Interviewer: The target is a DUF952 domain-containing protein from Chloroflexota.

Target sequence: MSEDHRIYHITTQKAWDQACSEGDYRADSLVSQGFIHCSRRDQALRVGNAFYKETPDLVLLHIDPTRLSAELRYDPPDHPSGTPPSTGEEERFPHLYGALNLEAVIAVTPMHLNDAGDYDERIFG

Starting nanobody, numbered sequentially like the target: QVQLQESGGGLVQAGGSLKLSCTASGLTSSINAMGWFRQIARKKREFVASIGLKSGRTNYLDSVKGRFIISRDDAKNTLYLQMNSLKPEDTAVYYCAAITPDDAGDDGGDTSYWGQGTQVTVSS

Predicted starting complex, target first:
């Protein structure tokens, strides 16, 4: 199966273990925003390096979008109120509008920082 | 309630420097990083820099590494961005953000708290 069709989600090992026990995965954003944030491969590295270096015990969920039970959309980022409208084209990200069914998760890889303190291609296994 | 206020923007010639400040109030335990983003006219909004509130670990947009320095003063709840060797392409509205990694979203903006922005204009 080609990796170039996968989408990805960064979460903690603890949250993933809970999902395996409960039968599906639900990120906090599903309640607060109505969808789970996902990334294409190149987006996942940028997101990880920008925001996730403080969080220990992360895993990367490898998701086959053809196996998803919930609706997948490619949306621009949802910005808080008070931010002016973008004057340019927004990058689109995969958003999953419902719980992540476990059979869509085809691999789970640990996320480790390299010697320079960055995530790199090794997070993809 | 999280509130963020930026200051320090302005007009500067290429090669010059500016220091942005962001004062924060109401930070919750779910916020573990702060950062700067910028909106360049007619381009995508982009991440500039972040700093971890516990570890102090930083991350930078590649094009600003070595020129910009993020830091903070815990006693004043103030985040700084020292911008050196400024170029016309750095012209943007700069936003301070408080970041929750569980809901950091796509580019940090979806789940972050934002200030009002401060304009930086770099003349050639």
């Amino acid at each position: 199966m080609s990796e170039d069709h996968r989408i990805y989600h960064i979460t903690t090992q603890k949250a993933w273990d809970q999902a395996c026990s409960e039968g599906d995965y639900r990120a906090d954003s599903l309640v607060s925003q109505g969808f789970i944030h996902c990334s294409r491969r190149d987006q996942a590295l940028r997101v990880g390096n920008a925001f996730y270096k403080e969080t220990p015990d992360l895993v990367l969920l490898h998701i086959d979008p053809t196996r998803l039970s919930a609706e997948l959309r490619y949306d621009p980022p949802d910005h808080p109120s008070g931010t002016p409208p973008s004057t340019g084209e927004e990058e689109r990200f995969p958003h999953l509008y419902g719980a992540l069914n476990l059979e869509a998760v085809i691999a789970v890889t640990p996320m480790h920082l390299n010697d320079a303190g960055d995530y790199d291609e090794r997070i993809f296994g | 309630q999280v509130q963020l206020q930026e200051s320090g923007g302005g007009l500067v010639q290429a090669g010059g420097s500016l220091k942005l400040s962001c004062t924060a109030s109401g930070l919750t335990s779910s916020i573990n990083a702060m950062g700067w983003f910028r909106q360049i006219a007619r381009k995508k909004r982009e991440f500039v820099a972040s700093i971890g509130l516990k570890s102090g670990r930083t991350n930078y947009l590649d094009s600003v590494k070595g020129r910009f320095i993020i830091s903070r003063d815990d006693a004043k709840n103030t985040l700084y961005l020292q911008m050196n060797s400024l170029k016309p392409e750095d012209t943007a509205v700069y936003y301070c953000a408080a970041i929750t990694p569980d809901d950091a979203g796509d580019d940090g903006g979806d789940t972050s708290y934002w200030g009002q922005g401060t304009q930086v204009t770099v003349s050639s």

Designer: All structures here, and all verdicts on whether binding rises, falls or holds, are computed rather than measured.

Interviewer: The first trial is D102→A + D106→Y, in the binder's CDR3. Is this a poorer binder than the start?

Designer: Yes, it is predicted to be poorer, and it cannot be placed reliably on the target. Alanine removes a negative charge near target D28, but tyrosine replaces an aspartate that hydrogen-bonds to target H37 and H95. Losing those bonds may outweigh any relief from repulsion.

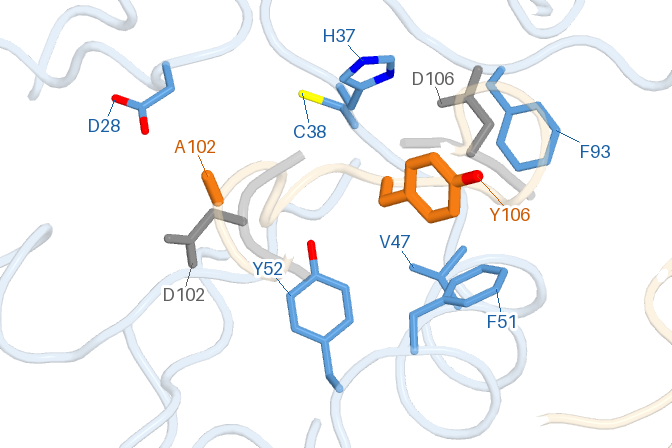
D106→Y and D102→A overlaid on the earlier pose near target D28, H37 and F93, with old side chains gray, new ones orange and target residues blue. Here and below, any dashes link polar atoms that lie close in one sampled model; the text counts only contacts that most of the models share.

Interviewer: Does P101→W + D107→L + G109→T, also in CDR3, give a stronger binder?

Designer: No, a weaker one is predicted, with an uncertain pose. Originally, binder P101 lies against target Y52 and bonds to it through the backbone, while D107 touches target P77. Replacing both a rigid proline and a flexible glycine could reshape the loop.

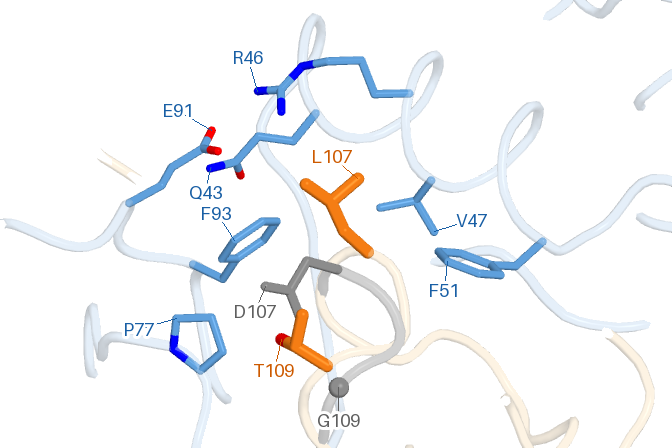
D107→L and G109→T near target V47, F51 and P77.

Interviewer: How would you characterise K54→S + G56→K in CDR2, together with D110→Y in CDR3?

Designer: Binding is predicted to be impaired, and no dependable pose emerges. The original CDR2 residues only graze target E54, whereas binder D110 hydrogen-bonds with target Q33, H37 and D78. A bulky ring may disrupt that polar network.

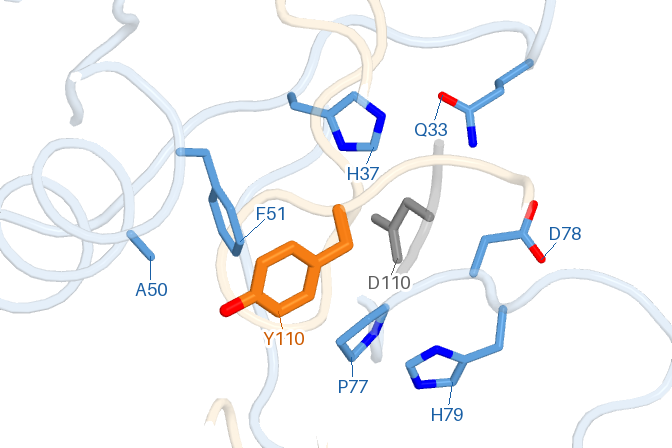
D110→Y overlaid on the earlier pose near target Q33, H37 and D78.

Interviewer: Is D102→Y + D107→Y worse at binding?

Designer: No, it is predicted to be better, and becomes the best design so far. Binder residue 107 leaves target P77 to nestle against V47, F51 and F93, a hydrophobic patch suited to an aromatic ring. Binder Y102 makes little contact but removes the charge near target D28. Either could help.

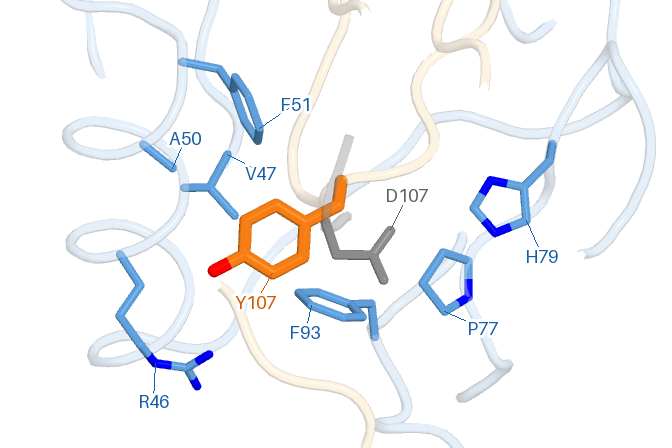
D107→Y near target V47, F51 and F93.

Interviewer: With those tyrosines kept, does D106→M + D110→E make a poorer binder?

Designer: Yes, far poorer in the prediction, with no trustworthy pose. Methionine cannot reproduce binder D106's bonds to the target histidines. Binder D110 bonds to target S29 and S32 in the best design so far, and the longer glutamate may not fit there.

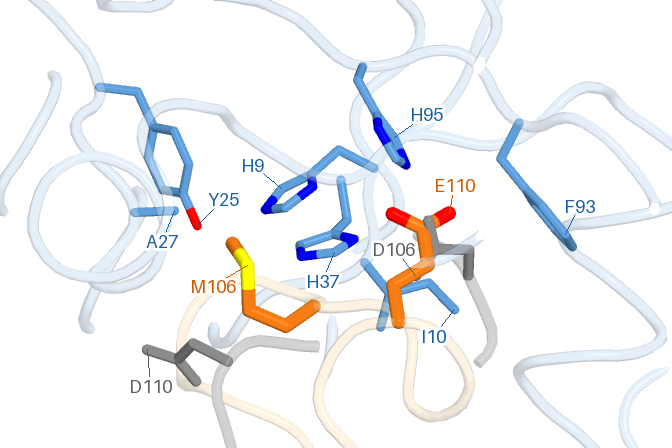
D110→E and D106→M overlaid on the earlier pose near target H37, F93 and H95.

Interviewer: Is I99→L + D106→E + G108→D, all in CDR3, a stronger binder?

Designer: No, it is predicted to be much weaker, and its placement is unresolved. Beforehand, binder I99 touches target F51, and G108's backbone bonds to target H37. Glutamate keeps D106's charge, so length may matter at the histidines, though the other mutations could be responsible.

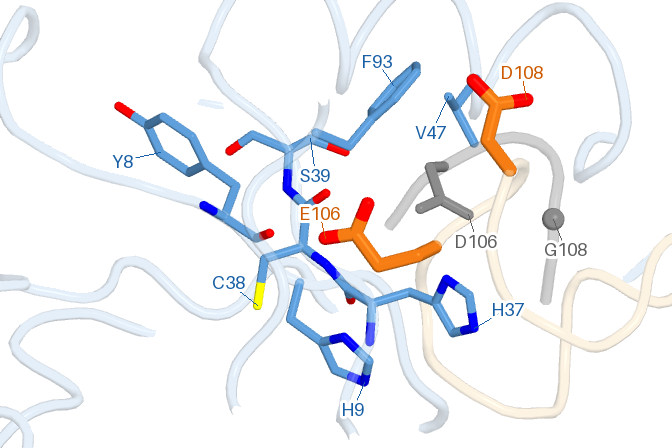
D106→E and G108→D overlaid on the earlier pose near target H37, S39 and F93.

Interviewer: What is the outcome of R57→N + N59→T in CDR2?

Designer: Improved binding is predicted, so both carry forward. Binder R57 only brushes target K53, while N59 rests against target N49. Both replacements hydrogen-bond to K53, and they also reach the target backbone, N57 at G117 and T59 at N49. Neutral polar groups plausibly suit this lysine better than a nearby positive arginine.

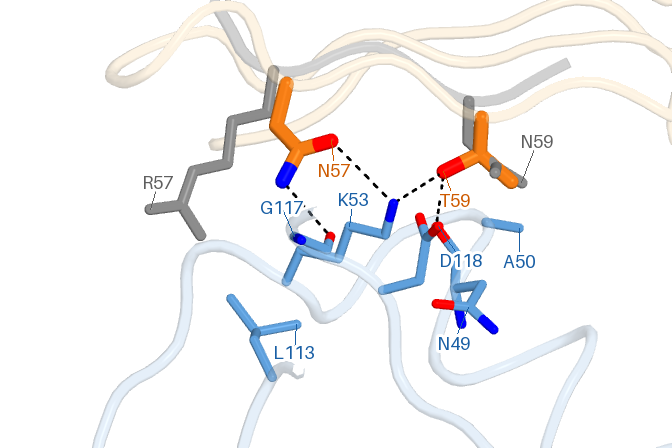
N59→T and R57→N near target N49, K53 and G117.

Interviewer: Is P101→T + G109→P + Y113→R, in CDR3, worse at binding than the best design so far?

Designer: Yes, it is expected to be worse. Threonine loses the proline's close fit against target Y52. Binder P109 loses glycine's backbone bond to target D78, perhaps because proline has no amide hydrogen to donate. Position 113 has little contact before and nothing stable after.

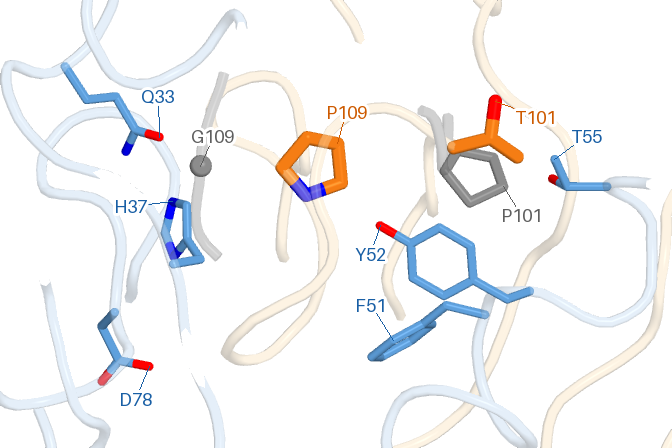
P101→T and G109→P near target Y52 and D78.

Interviewer: Does G52→P in CDR2, with Y113→N, make a poorer binder?

Designer: Yes, the prediction is poorer. Proline moves closer to target E54, but binder N32 loses that contact, A33 leaves target F51, and N57 loses its bond to target K53. Position 113 stays peripheral, so proline may be distorting CDR2 and its surroundings.

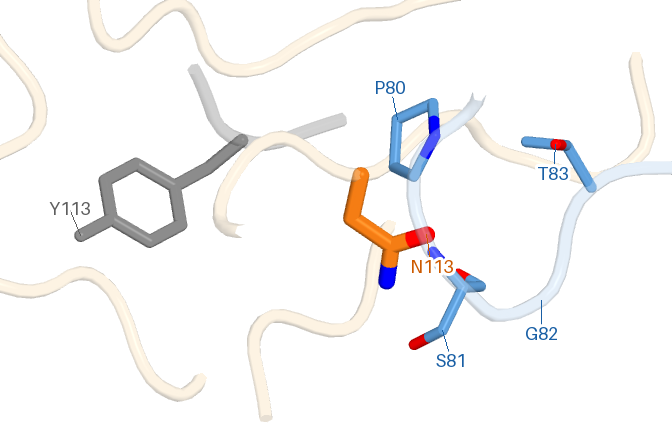
Y113→N near target S81 and T83.

Interviewer: N32→S + S55→R + I99→Y changes each CDR in turn. Is it stronger?

Designer: Yes, it is predicted to be stronger, and becomes the best design so far. Binder S32 gives up asparagine's bond to target T55, and Y99 keeps contact with target F51 but not Y52. R55 loses serine's side-chain bond to target E54, yet the backbones of binder L53, K54 and G56 gain bonds to it. That cradle for the glutamate may explain the gain, though no single mutation can be credited.

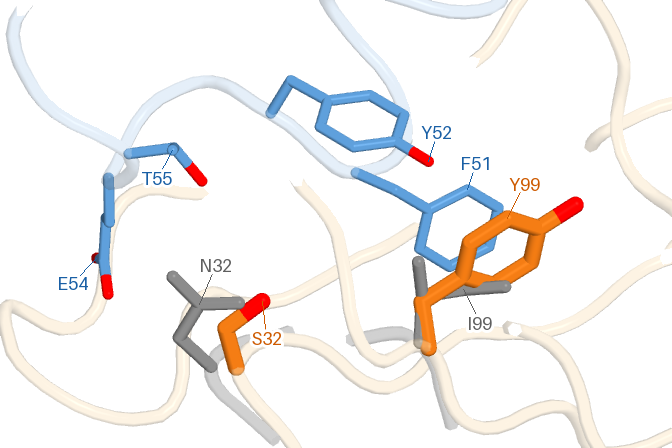
N32→S and I99→Y near target F51, E54 and T55.

Interviewer: How does S32→L + Y102→L + G108→N fare?

Designer: Predicted binding is impaired. Binder residue 32 stays marginal, and leucine loses Y102's contact with target T12. N108 gains contact with target P77, but neighbouring G109 loses its backbone bond to target D78, suggesting an unfavourable shift in the loop.

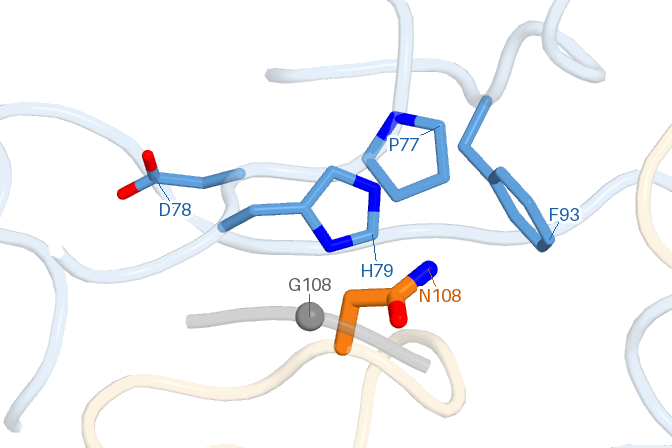
G108→N near target P77, D78 and H79.

Interviewer: Is D106→A + D110→K worse at binding?

Designer: Yes, it is modelled as worse. Alanine loses the bonds to target H37 and H95, and lysine loses those to target S32 and Q33. Both residues are left only skimming the surface, which suggests the aspartates help hold CDR3 in place.

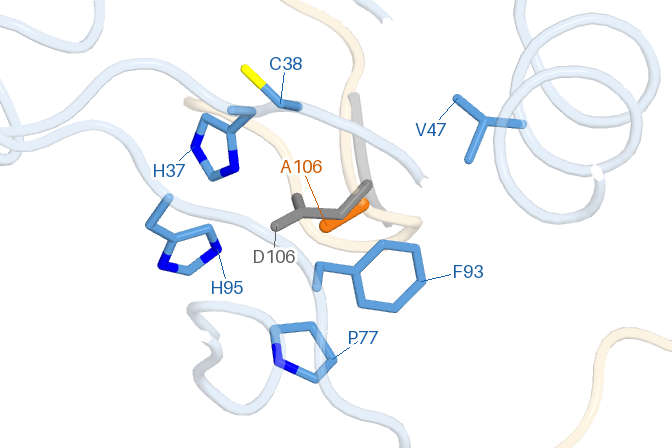
D106→A near target H37, F93 and H95.

Interviewer: Does A104→Y + D106→V, in CDR3, give a poorer binder?

Designer: Yes, a far poorer one is predicted, without a credible pose. Binder A104 sits against target Y52 and shares a backbone bond with target I10, so tyrosine may be too large. Valine also cannot supply D106's bonds to the histidines.

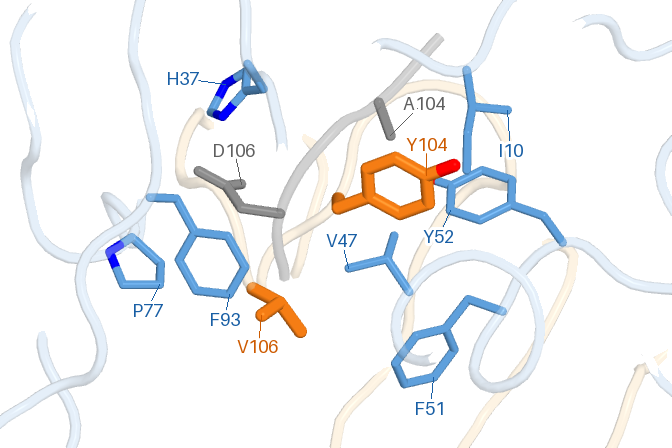
A104→Y and D106→V overlaid on the earlier pose near target I10, H37 and Y52.

Interviewer: Is G56→P + A104→V stronger?

Designer: No, it is predicted to be much weaker, and its position on the target is uncertain. Proline would remove the amide hydrogen that binder G56 can offer target E54, while branched valine may crowd the site beside target Y52. Either could be responsible.

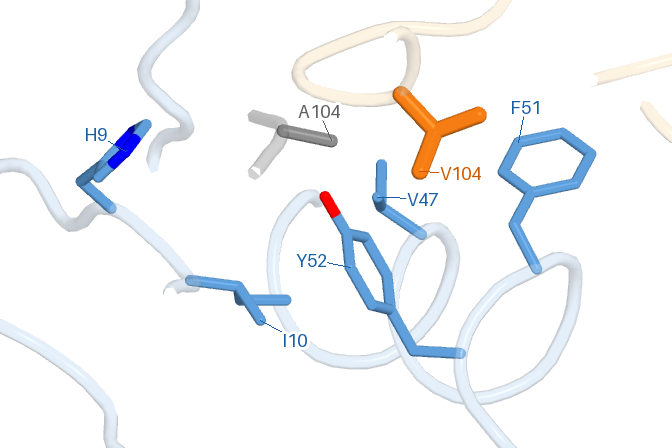
A104→V near target I10, F51 and Y52.

Interviewer: How would you characterise A33→V in CDR1, with R55→S + G108→M?

Designer: Improved binding is predicted, and these mutations are kept. Valine retains alanine's contact with target F51, and serine restores the side-chain bond to target E54, although binder G56 loses its own. Methionine lies against target P77 and H79, which glycine hardly reached, so added nonpolar contact may contribute.

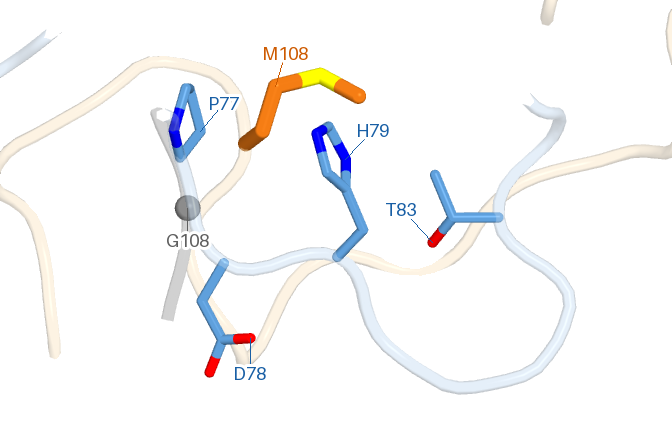
G108→M near target P77, D78 and H79.

Interviewer: Which design is best overall?

Designer: That one, carrying N32→S + A33→V + R57→N + N59→T + I99→Y + D102→Y + D107→Y + G108→M. It is predicted to bind far better than the start, with moderate confidence in the interface.

Final sequence: QVQLQESGGGLVQAGGSLKLSCTASGLTSSISVMGWFRQIARKKREFVASIGLKSGNTTYLDSVKGRFIISRDDAKNTLYLQMNSLKPEDTAVYYCAAYTPYDAGDYMGDTSYWGQGTQVTVSS

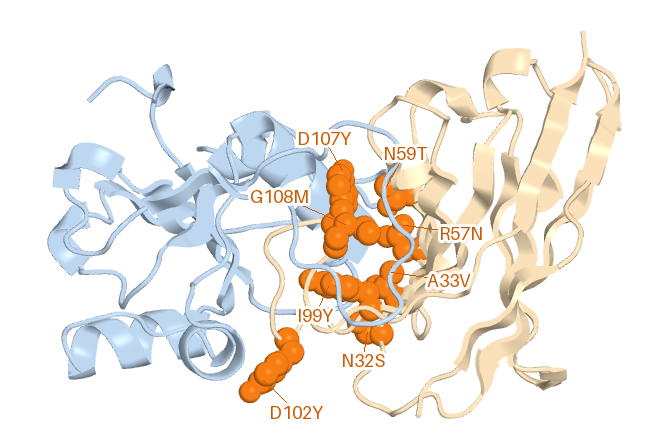
The final complex, with the target pale blue, the binder pale orange and side chains that differ from the start as orange spheres.

Interviewer: What does this target want from a binder?

Designer: The predictions favor hydrophobic cover for target F51, from binder V33, F37, Y99 and Y107, and methionine at 108 against target P77 and H79. They favor aspartate at binder 106 for target H37 and H95, and at 110 near target Q33. In CDR2, neutral polar N57 and T59 suit target K53, while S55 and the nearby backbone hold target E54. The unchanged framework residues K44 and R45 meet the target's acidic stretch around E90.

The predictions discourage replacing binder D106, D110 or P101, enlarging A104, or putting proline at 52, 56 or 109. Every trial changes several residues together, so these preferences remain inferences.